Client: The target is L-threonylcarbamoyladenylate synthase from Mesoplasma florum.

Target sequence: MLSKDLIIKATNALIENEIIILPTDTIYGLSAIWNFENEKRINNIKNANEEKPLIVLISNIEQLSILGIEKNEFVDLLFNESTTVIFKTKSNNKTIAVRLIIRDDIKKIIEKTGPIFSTSVNLHGEQPINEKDELINFDRSINVYFDKVITNIKPSKIYNSITNIWVR

Starting binder: DPELERLVAEFKRLVKEFLELVNEKGYDPDDPEIQRVYEQIREVFKKIKARGGEEEVDYNNPGMLLVLDAP

Co-folded model of the target and the binder:
Amino acid sequence: MLSKDLIIKATNALIENEIIILPTDTIYGLSAIWNFENEKRINNIKNANEEKPLIVLISNIEQLSILGIEKNEFVDLLFNESTTVIFKTKSNNKTIAVRLIIRDDIKKIIEKTGPIFSTSVNLHGEQPINEKDELINFDRSINVYFDKVITNIKPSKIYNSITNIWVR
Amino acid sequence: DPELERLVAEFKRLVKEFLELVNEKGYDPDDPEIQRVYEQIREVFKKIKARGGEEEVDYNNPGMLLVLDAP
């Protein structure tokens, strides 16, 4: 759990359009407010294609409408533990990978910020970083918000609701 | 570039194997068979990236490239 002071600092950093590293229900993630410029910024940090999709974290299912996702039969999968779902959106047939945050501290942040990007802390194609010293040294210009106790948490399952297959 | 073409074909083969395993028995990061194929995908992807071939696999396998970076 993040301390109350860190929840406030992380919330303010995200609102100010800062890229930060947060703990999540899975592993630590590079995080920023959901918008086109931040997708590009994060992908550039990761040495990835600027349009590479990133996971979007939400605090409640009502935030799906912000992302252009209408009610559908796959929304219930978001309530499964550690499950990411790839949805089709209303506009231009783009897709968004979404995970519903359960952990109360991160949920409180997203309730105030709206949806945020999350992606593993690594250069694209490398192993994800989830160890304290490596997280600090990934990019020293990026602030890391640490849990009081760092646990080894498994990455999410991922379901593609368009092709109807599990991709992880 | 014949080597790049070989690497892209190998990437596609490995992705197919990975998806079959995951849909048959579910993703488990402690499953050695799944992890072996996952690591092979990473290694082939690094070689493709080093040769400037990322676009060849991003276009054809976008769900898999999300998976490589997904928390």

Consultant: All structures here are computed, so every effect on binding is a prediction rather than a measurement.

Client: The first step is Phe18Trp/Val22Ala/Lys46Arg in the binder. What happens?

Consultant: Phe18 grazes target Val167, Val22 rests against target Trp166 and Arg168, and Lys46 forms a salt bridge with target Glu126. The combination is predicted to be harmful, so the starting binder remains the reference, the design each step builds on. Trp18 gains a hydrogen bond to target Val167's backbone, but the lost bridge and Ala22's thinner packing probably outweigh it.

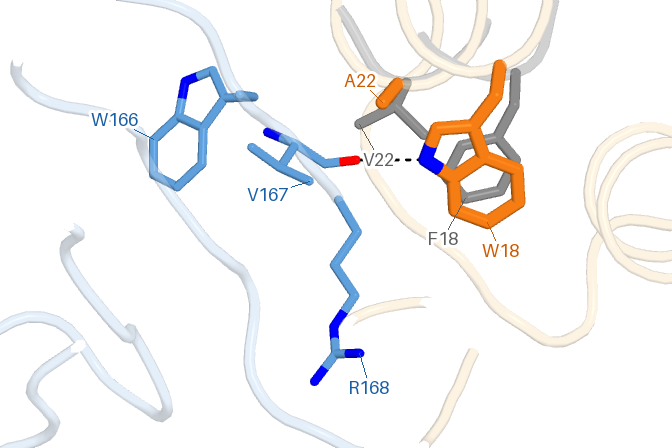
Val22Ala/Phe18Trp beside target Trp166, Val167 and Arg168, with old side chains gray, new ones orange and target residues blue. The close-ups each come from a single predicted structure, whose polar contacts are dashed; the discussion ignores those that don't recur across predictions.

Client: And Val22Ile/Asp30Phe?

Consultant: Val22 meets target Trp166 and Arg168, while loop residue Asp30 pairs with target Lys154. The calculation strongly disfavors this step. No reliable pose emerges; crowding or the lost charge pair could be responsible.

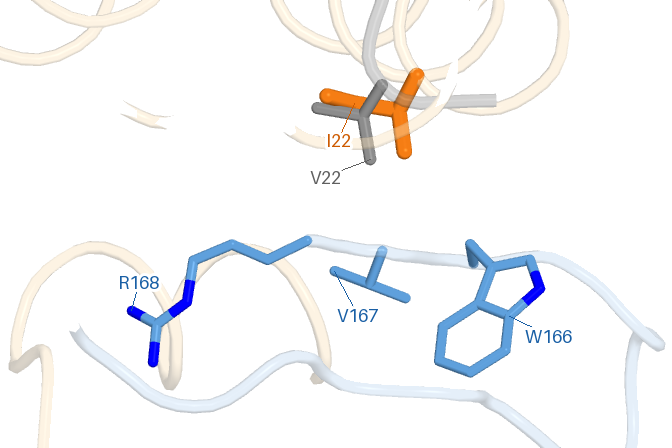
Val22Ile beside target Trp166, Val167 and Arg168.

Client: What about Tyr27His/Ala70Gly?

Consultant: Both loop residues contact target Arg168, and Ala70 also touches target Ile55. The variant is far inferior by the score, and its placement is uncertain. Glycine may loosen the binder's tail, while histidine offers less packing surface.

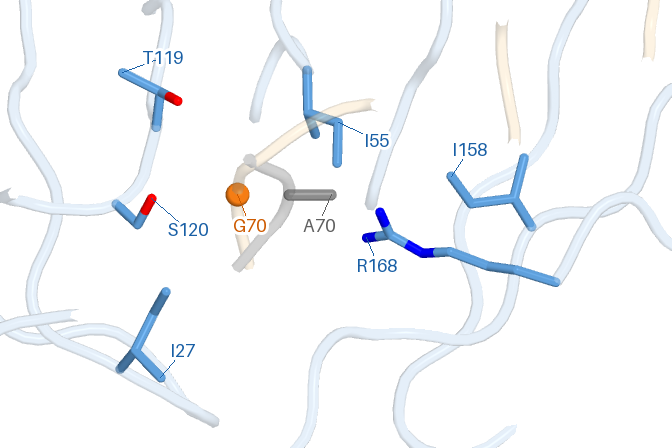
Ala70Gly near target Ile55 and Arg168.

Client: How does Lys49Leu/Glu55Asp fare?

Consultant: Lys49 hydrogen-bonds to the backbones of target Asn47 and His124, and Glu55 to target Asn49. The pair is predicted to diminish binding. Both replacements merely brush the target, plausibly because leucine's side chain cannot hydrogen-bond and aspartate has less reach.

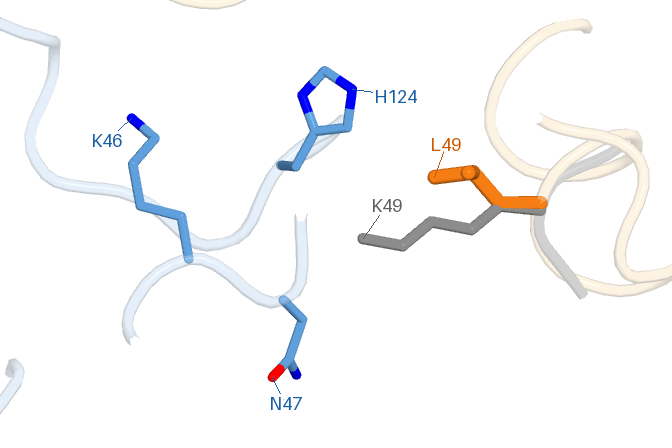
Lys49Leu near target Asn47 and His124.

Client: What about Phe18Trp/Tyr59His?

Consultant: Phe18, in the first helix, grazes target Val167; Tyr59, in the third, has no stable contact. This step is favored by the calculation and becomes the reference. Trp18 lies against target Arg168 and bonds to target Val167's backbone, using a ring NH that phenylalanine lacks. That may help, though neither substitution is tested alone.

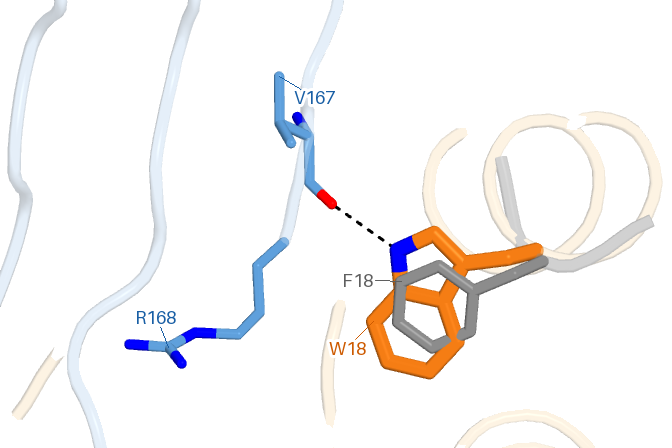
Phe18Trp beside target Val167 and Arg168.

Client: Next, Lys46Pro/Glu54Asp/Glu55Trp?

Consultant: Lys46 pairs with target Glu126, and both glutamates skim target Asn49. The result is inferior by the score. Trp55 leans on target Asn49, but the salt bridge disappears, and proline may distort the second helix.

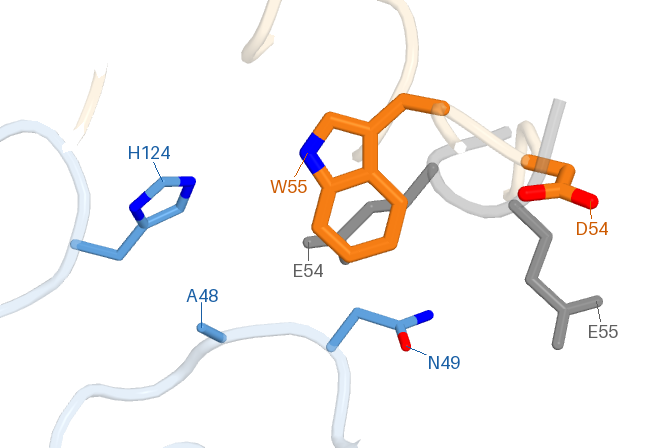
Glu54Asp/Glu55Trp near target Asn49 and His124, with the old binder overlaid on the new pose.

Client: And Trp18Phe/Glu39Lys/Ala70Ser?

Consultant: Trp18 engages target Val167 and Arg168, Glu39 brushes target Gln127, and Ala70 contacts target Ile55 and Arg168. This is predicted to be very harmful. Ser70 keeps alanine's contacts and Lys39 has no steady partner. Losing tryptophan's hydrogen bond may contribute, as may placing a hydroxyl beside nonpolar target Ile55.

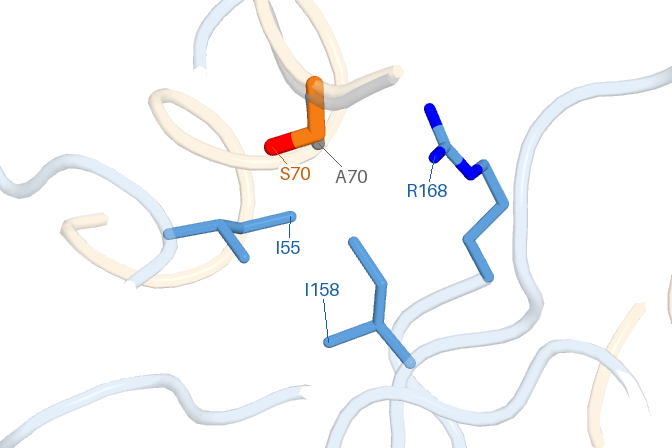
Ala70Ser near target Ile55, Ile158 and Arg168.

Client: What does Leu65Val/Leu68Arg do?

Consultant: Leu65 sits against target Lys52, and Leu68 against target His124. Predicted binding falls sharply, with no dependable pose. Valine suits helices less well, and arginine adds charge where leucine supplied nonpolar packing; either might matter.

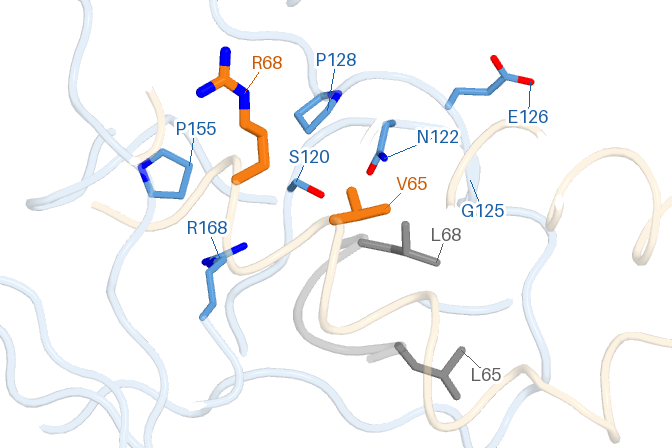
Leu68Arg/Leu65Val near target Asn122, Gly125 and Glu126, with the variant overlaid on the earlier pose.

Client: How about Leu19Met/Phe45Tyr/Val67Asn?

Consultant: Leu19 and Val67 both meet target Val167, Val67 also engages target Arg168, and Phe45 covers target His124 and Gly125. The trio is strongly disfavored by the calculation and cannot be placed confidently. Polar asparagine in a hydrophobic contact is one suspect.

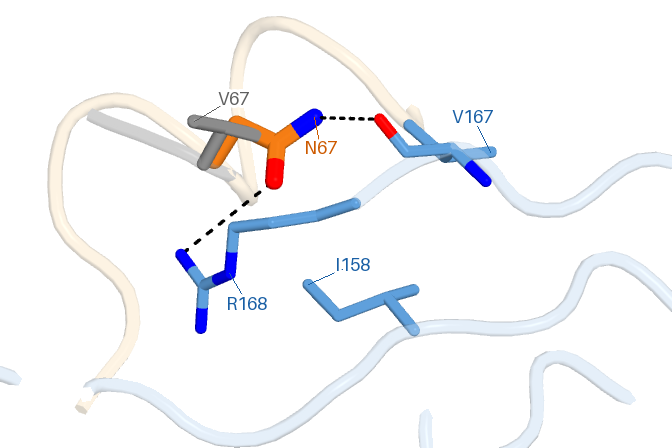
Val67Asn near target Ile158, Val167 and Arg168.

Client: And Leu19Gln/Glu55Arg?

Consultant: Leu19 presses on target Val167, while Glu55 skims target Asn49. The step is predicted to be harmful. Both replacements make only glancing contact, and binder Pro71 loses its hydrogen bond to target Arg99. Glutamine probably suits the nonpolar patch poorly.

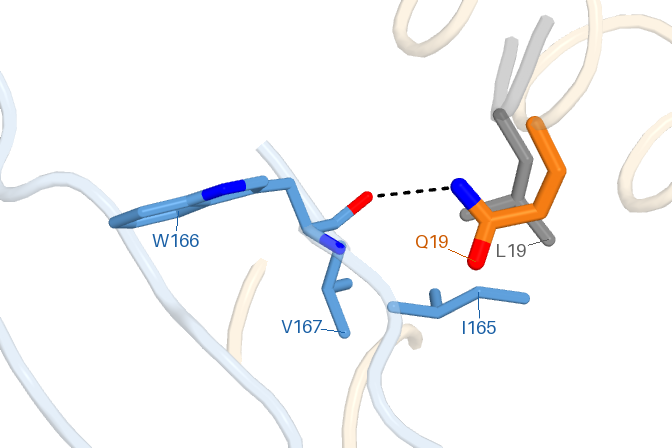
Leu19Gln beside target Ile165, Trp166 and Val167.

Client: What about Asp28Thr/Arg42Glu?

Consultant: Asp28 grazes target Lys154, and Arg42 lies along target Gly125 and Gln127. By the score, this variant is far inferior. Its pose is unresolved, though repulsion between Glu42 and target Glu126 is conceivable.

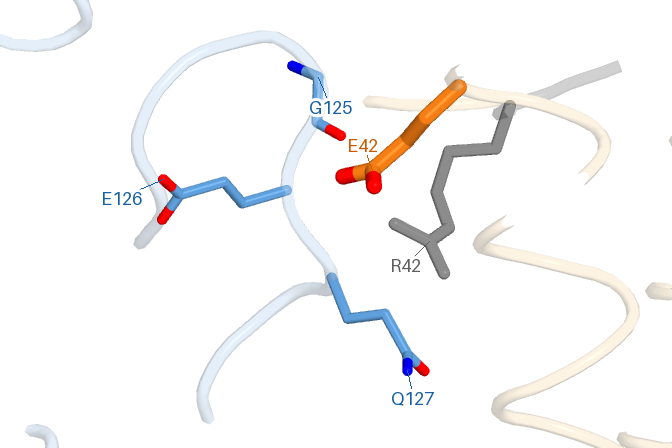
Arg42Glu beside target Gly125, Glu126 and Gln127.

Client: And Arg42Lys/Glu54Ala?

Consultant: Arg42 meets that same loop, while Glu54 lightly touches target Ala48, Asn49 and His124. The calculation strongly disfavors the pair and yields no trustworthy pose. Positive charge alone may be insufficient at position 42, or Glu54 may matter more than its contacts suggest.

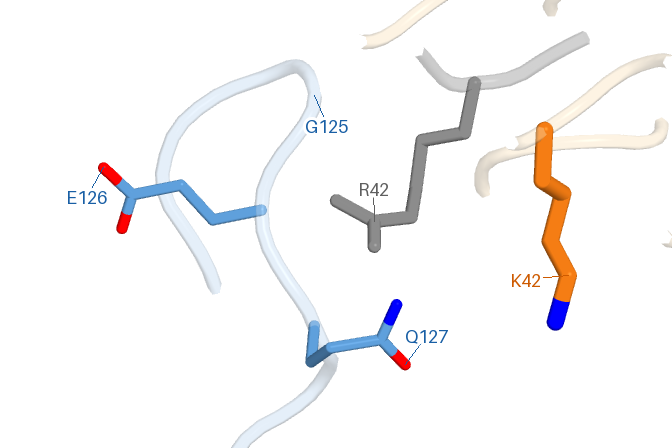
Arg42Lys beside target Gly125, Glu126 and Gln127.

Client: What comes of Glu39Thr/Pro71Leu?

Consultant: Glu39 brushes target Gln127. Terminal Pro71 nestles among target Ile27, Ser118 and Thr119, its backbone bonding to target Arg99, Ser156 and Arg168. The step is predicted to be harmless but no improvement, so the reference stays. Leu71 adds packing against target Ile55, perhaps offsetting the loss of Ala70's contacts and the bond to target Arg99.

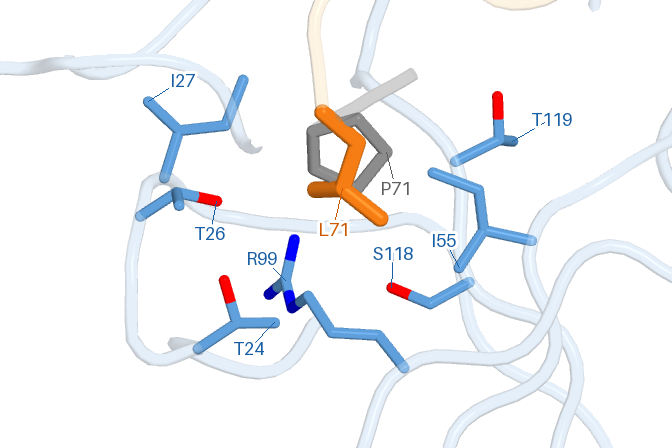
Pro71Leu among target Ile27, Ile55, Arg99 and Thr119.

Client: How does Pro62Tyr/Leu65Glu fare?

Consultant: In the third helix, Pro62 has no lasting contact and Leu65 touches target Lys52. These substitutions are predicted to boost binding and join the reference. Tyr62 grazes target Val167, and Glu65 rests against target Lys52 and Pro53. Removing proline may steady the helix, and glutamate may complement the lysine's charge, although no salt bridge appears.

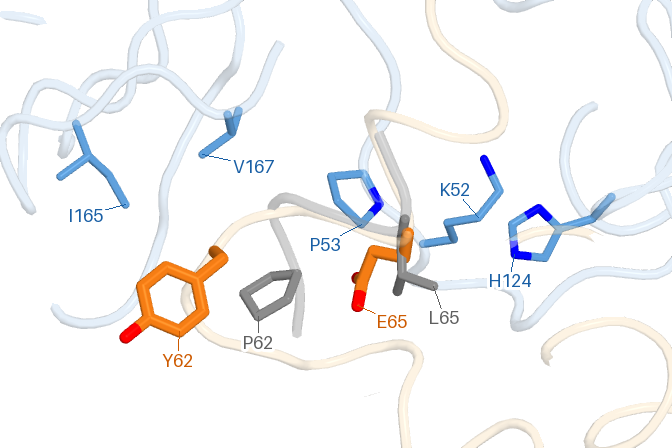
Leu65Glu/Pro62Tyr near target Lys52, Pro53 and Val167.

Client: What about Leu19Met/Tyr27Phe?

Consultant: Leu19 contacts target Ile165 and Val167; Tyr27 contacts target Lys157 and Arg168. The pair is predicted to diminish binding greatly. The binder shifts: Met19 loses target Val167, Phe27 meets target Pro155 and Arg168, and Asn23 releases target Trp166. A poorer fit along that strand may explain it.

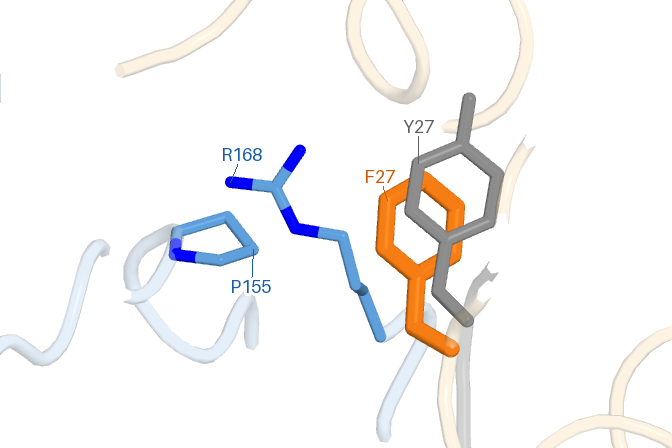
Tyr27Phe near target Pro155 and Arg168, with the old binder overlaid on the new pose.

Client: And Glu54Asp/Leu68Arg?

Consultant: Glu54 skims target Asn47 and His124, and Leu68 leans on that histidine. The result is far inferior by the score. Arg68 gains a hydrogen bond to target His124, but Asp54 has no steady partner and the pose moves. Trp18 and Asn23 lose their bonds to the target backbone, which may outweigh the gain.

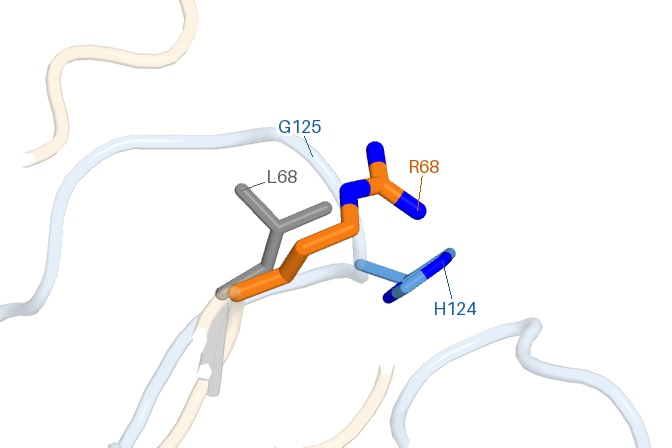
Leu68Arg beside target His124 and Gly125.

Client: What does Leu19Ile/Asn23His/Asn60Tyr do?

Consultant: Leu19 touches target Ile165 and Val167, Asn23 bonds to target Trp166's backbone, and Asn60 has no stable partner. The step is predicted to be helpful and becomes the reference. Ile19 retains target Val167, His23 keeps the bond and reaches target Arg168, and Tyr60 covers target Thr163 and Ile165. The pose shifts and Trp18 loses its hydrogen bond and packing, so the new aromatic contacts may be compensating.

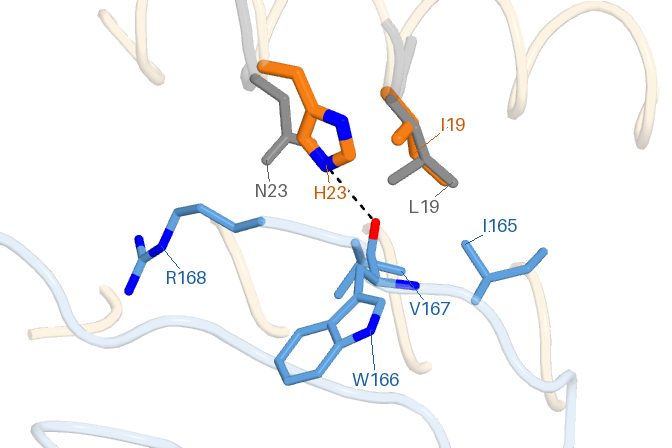
Asn23His/Leu19Ile beside target Trp166, Val167 and Arg168, with the old binder overlaid on the new pose.

Client: Which design is best overall?

Consultant: That reference, carrying Phe18Trp/Leu19Ile/Asn23His/Tyr59His/Asn60Tyr/Pro62Tyr/Leu65Glu. It is far superior to the start by the score, with a confidently predicted interface.

Final binder: DPELERLVAEFKRLVKEWIELVHEKGYDPDDPEIQRVYEQIREVFKKIKARGGEEEVDHYNYGMELVLDAP

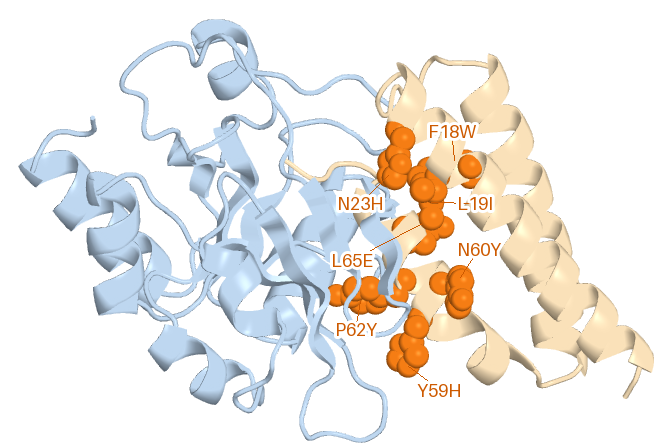
The final complex, with the target pale blue, the binder pale orange and side chains differing from the start as orange spheres.

Client: What does this target want from a binder?

Consultant: The predictions favor branched hydrophobic residues at binder positions 19, 22 and 67 against target Val167 and Arg168, and a hydrogen-bonding side chain at 23 for target Trp166's backbone. In the third helix, they favor aromatics at 60 and 62, with Leu66 against the nonpolar surface around target Leu54 and Ile86.

The binder's tail supplies a modelled anchor. Asp69, never varied, pairs with target Lys46 and bonds to target Thr119, Ser120, Asn122 and His124, while position 71 accommodates proline or leucine.

The calculation disfavors variants with polar residues at 19 or 67, methionine at 19, arginine at 68, or replacements for binder Val22, Arg42, Lys46 or Ala70. Because substitutions always come in groups, each of these preferences is an inference.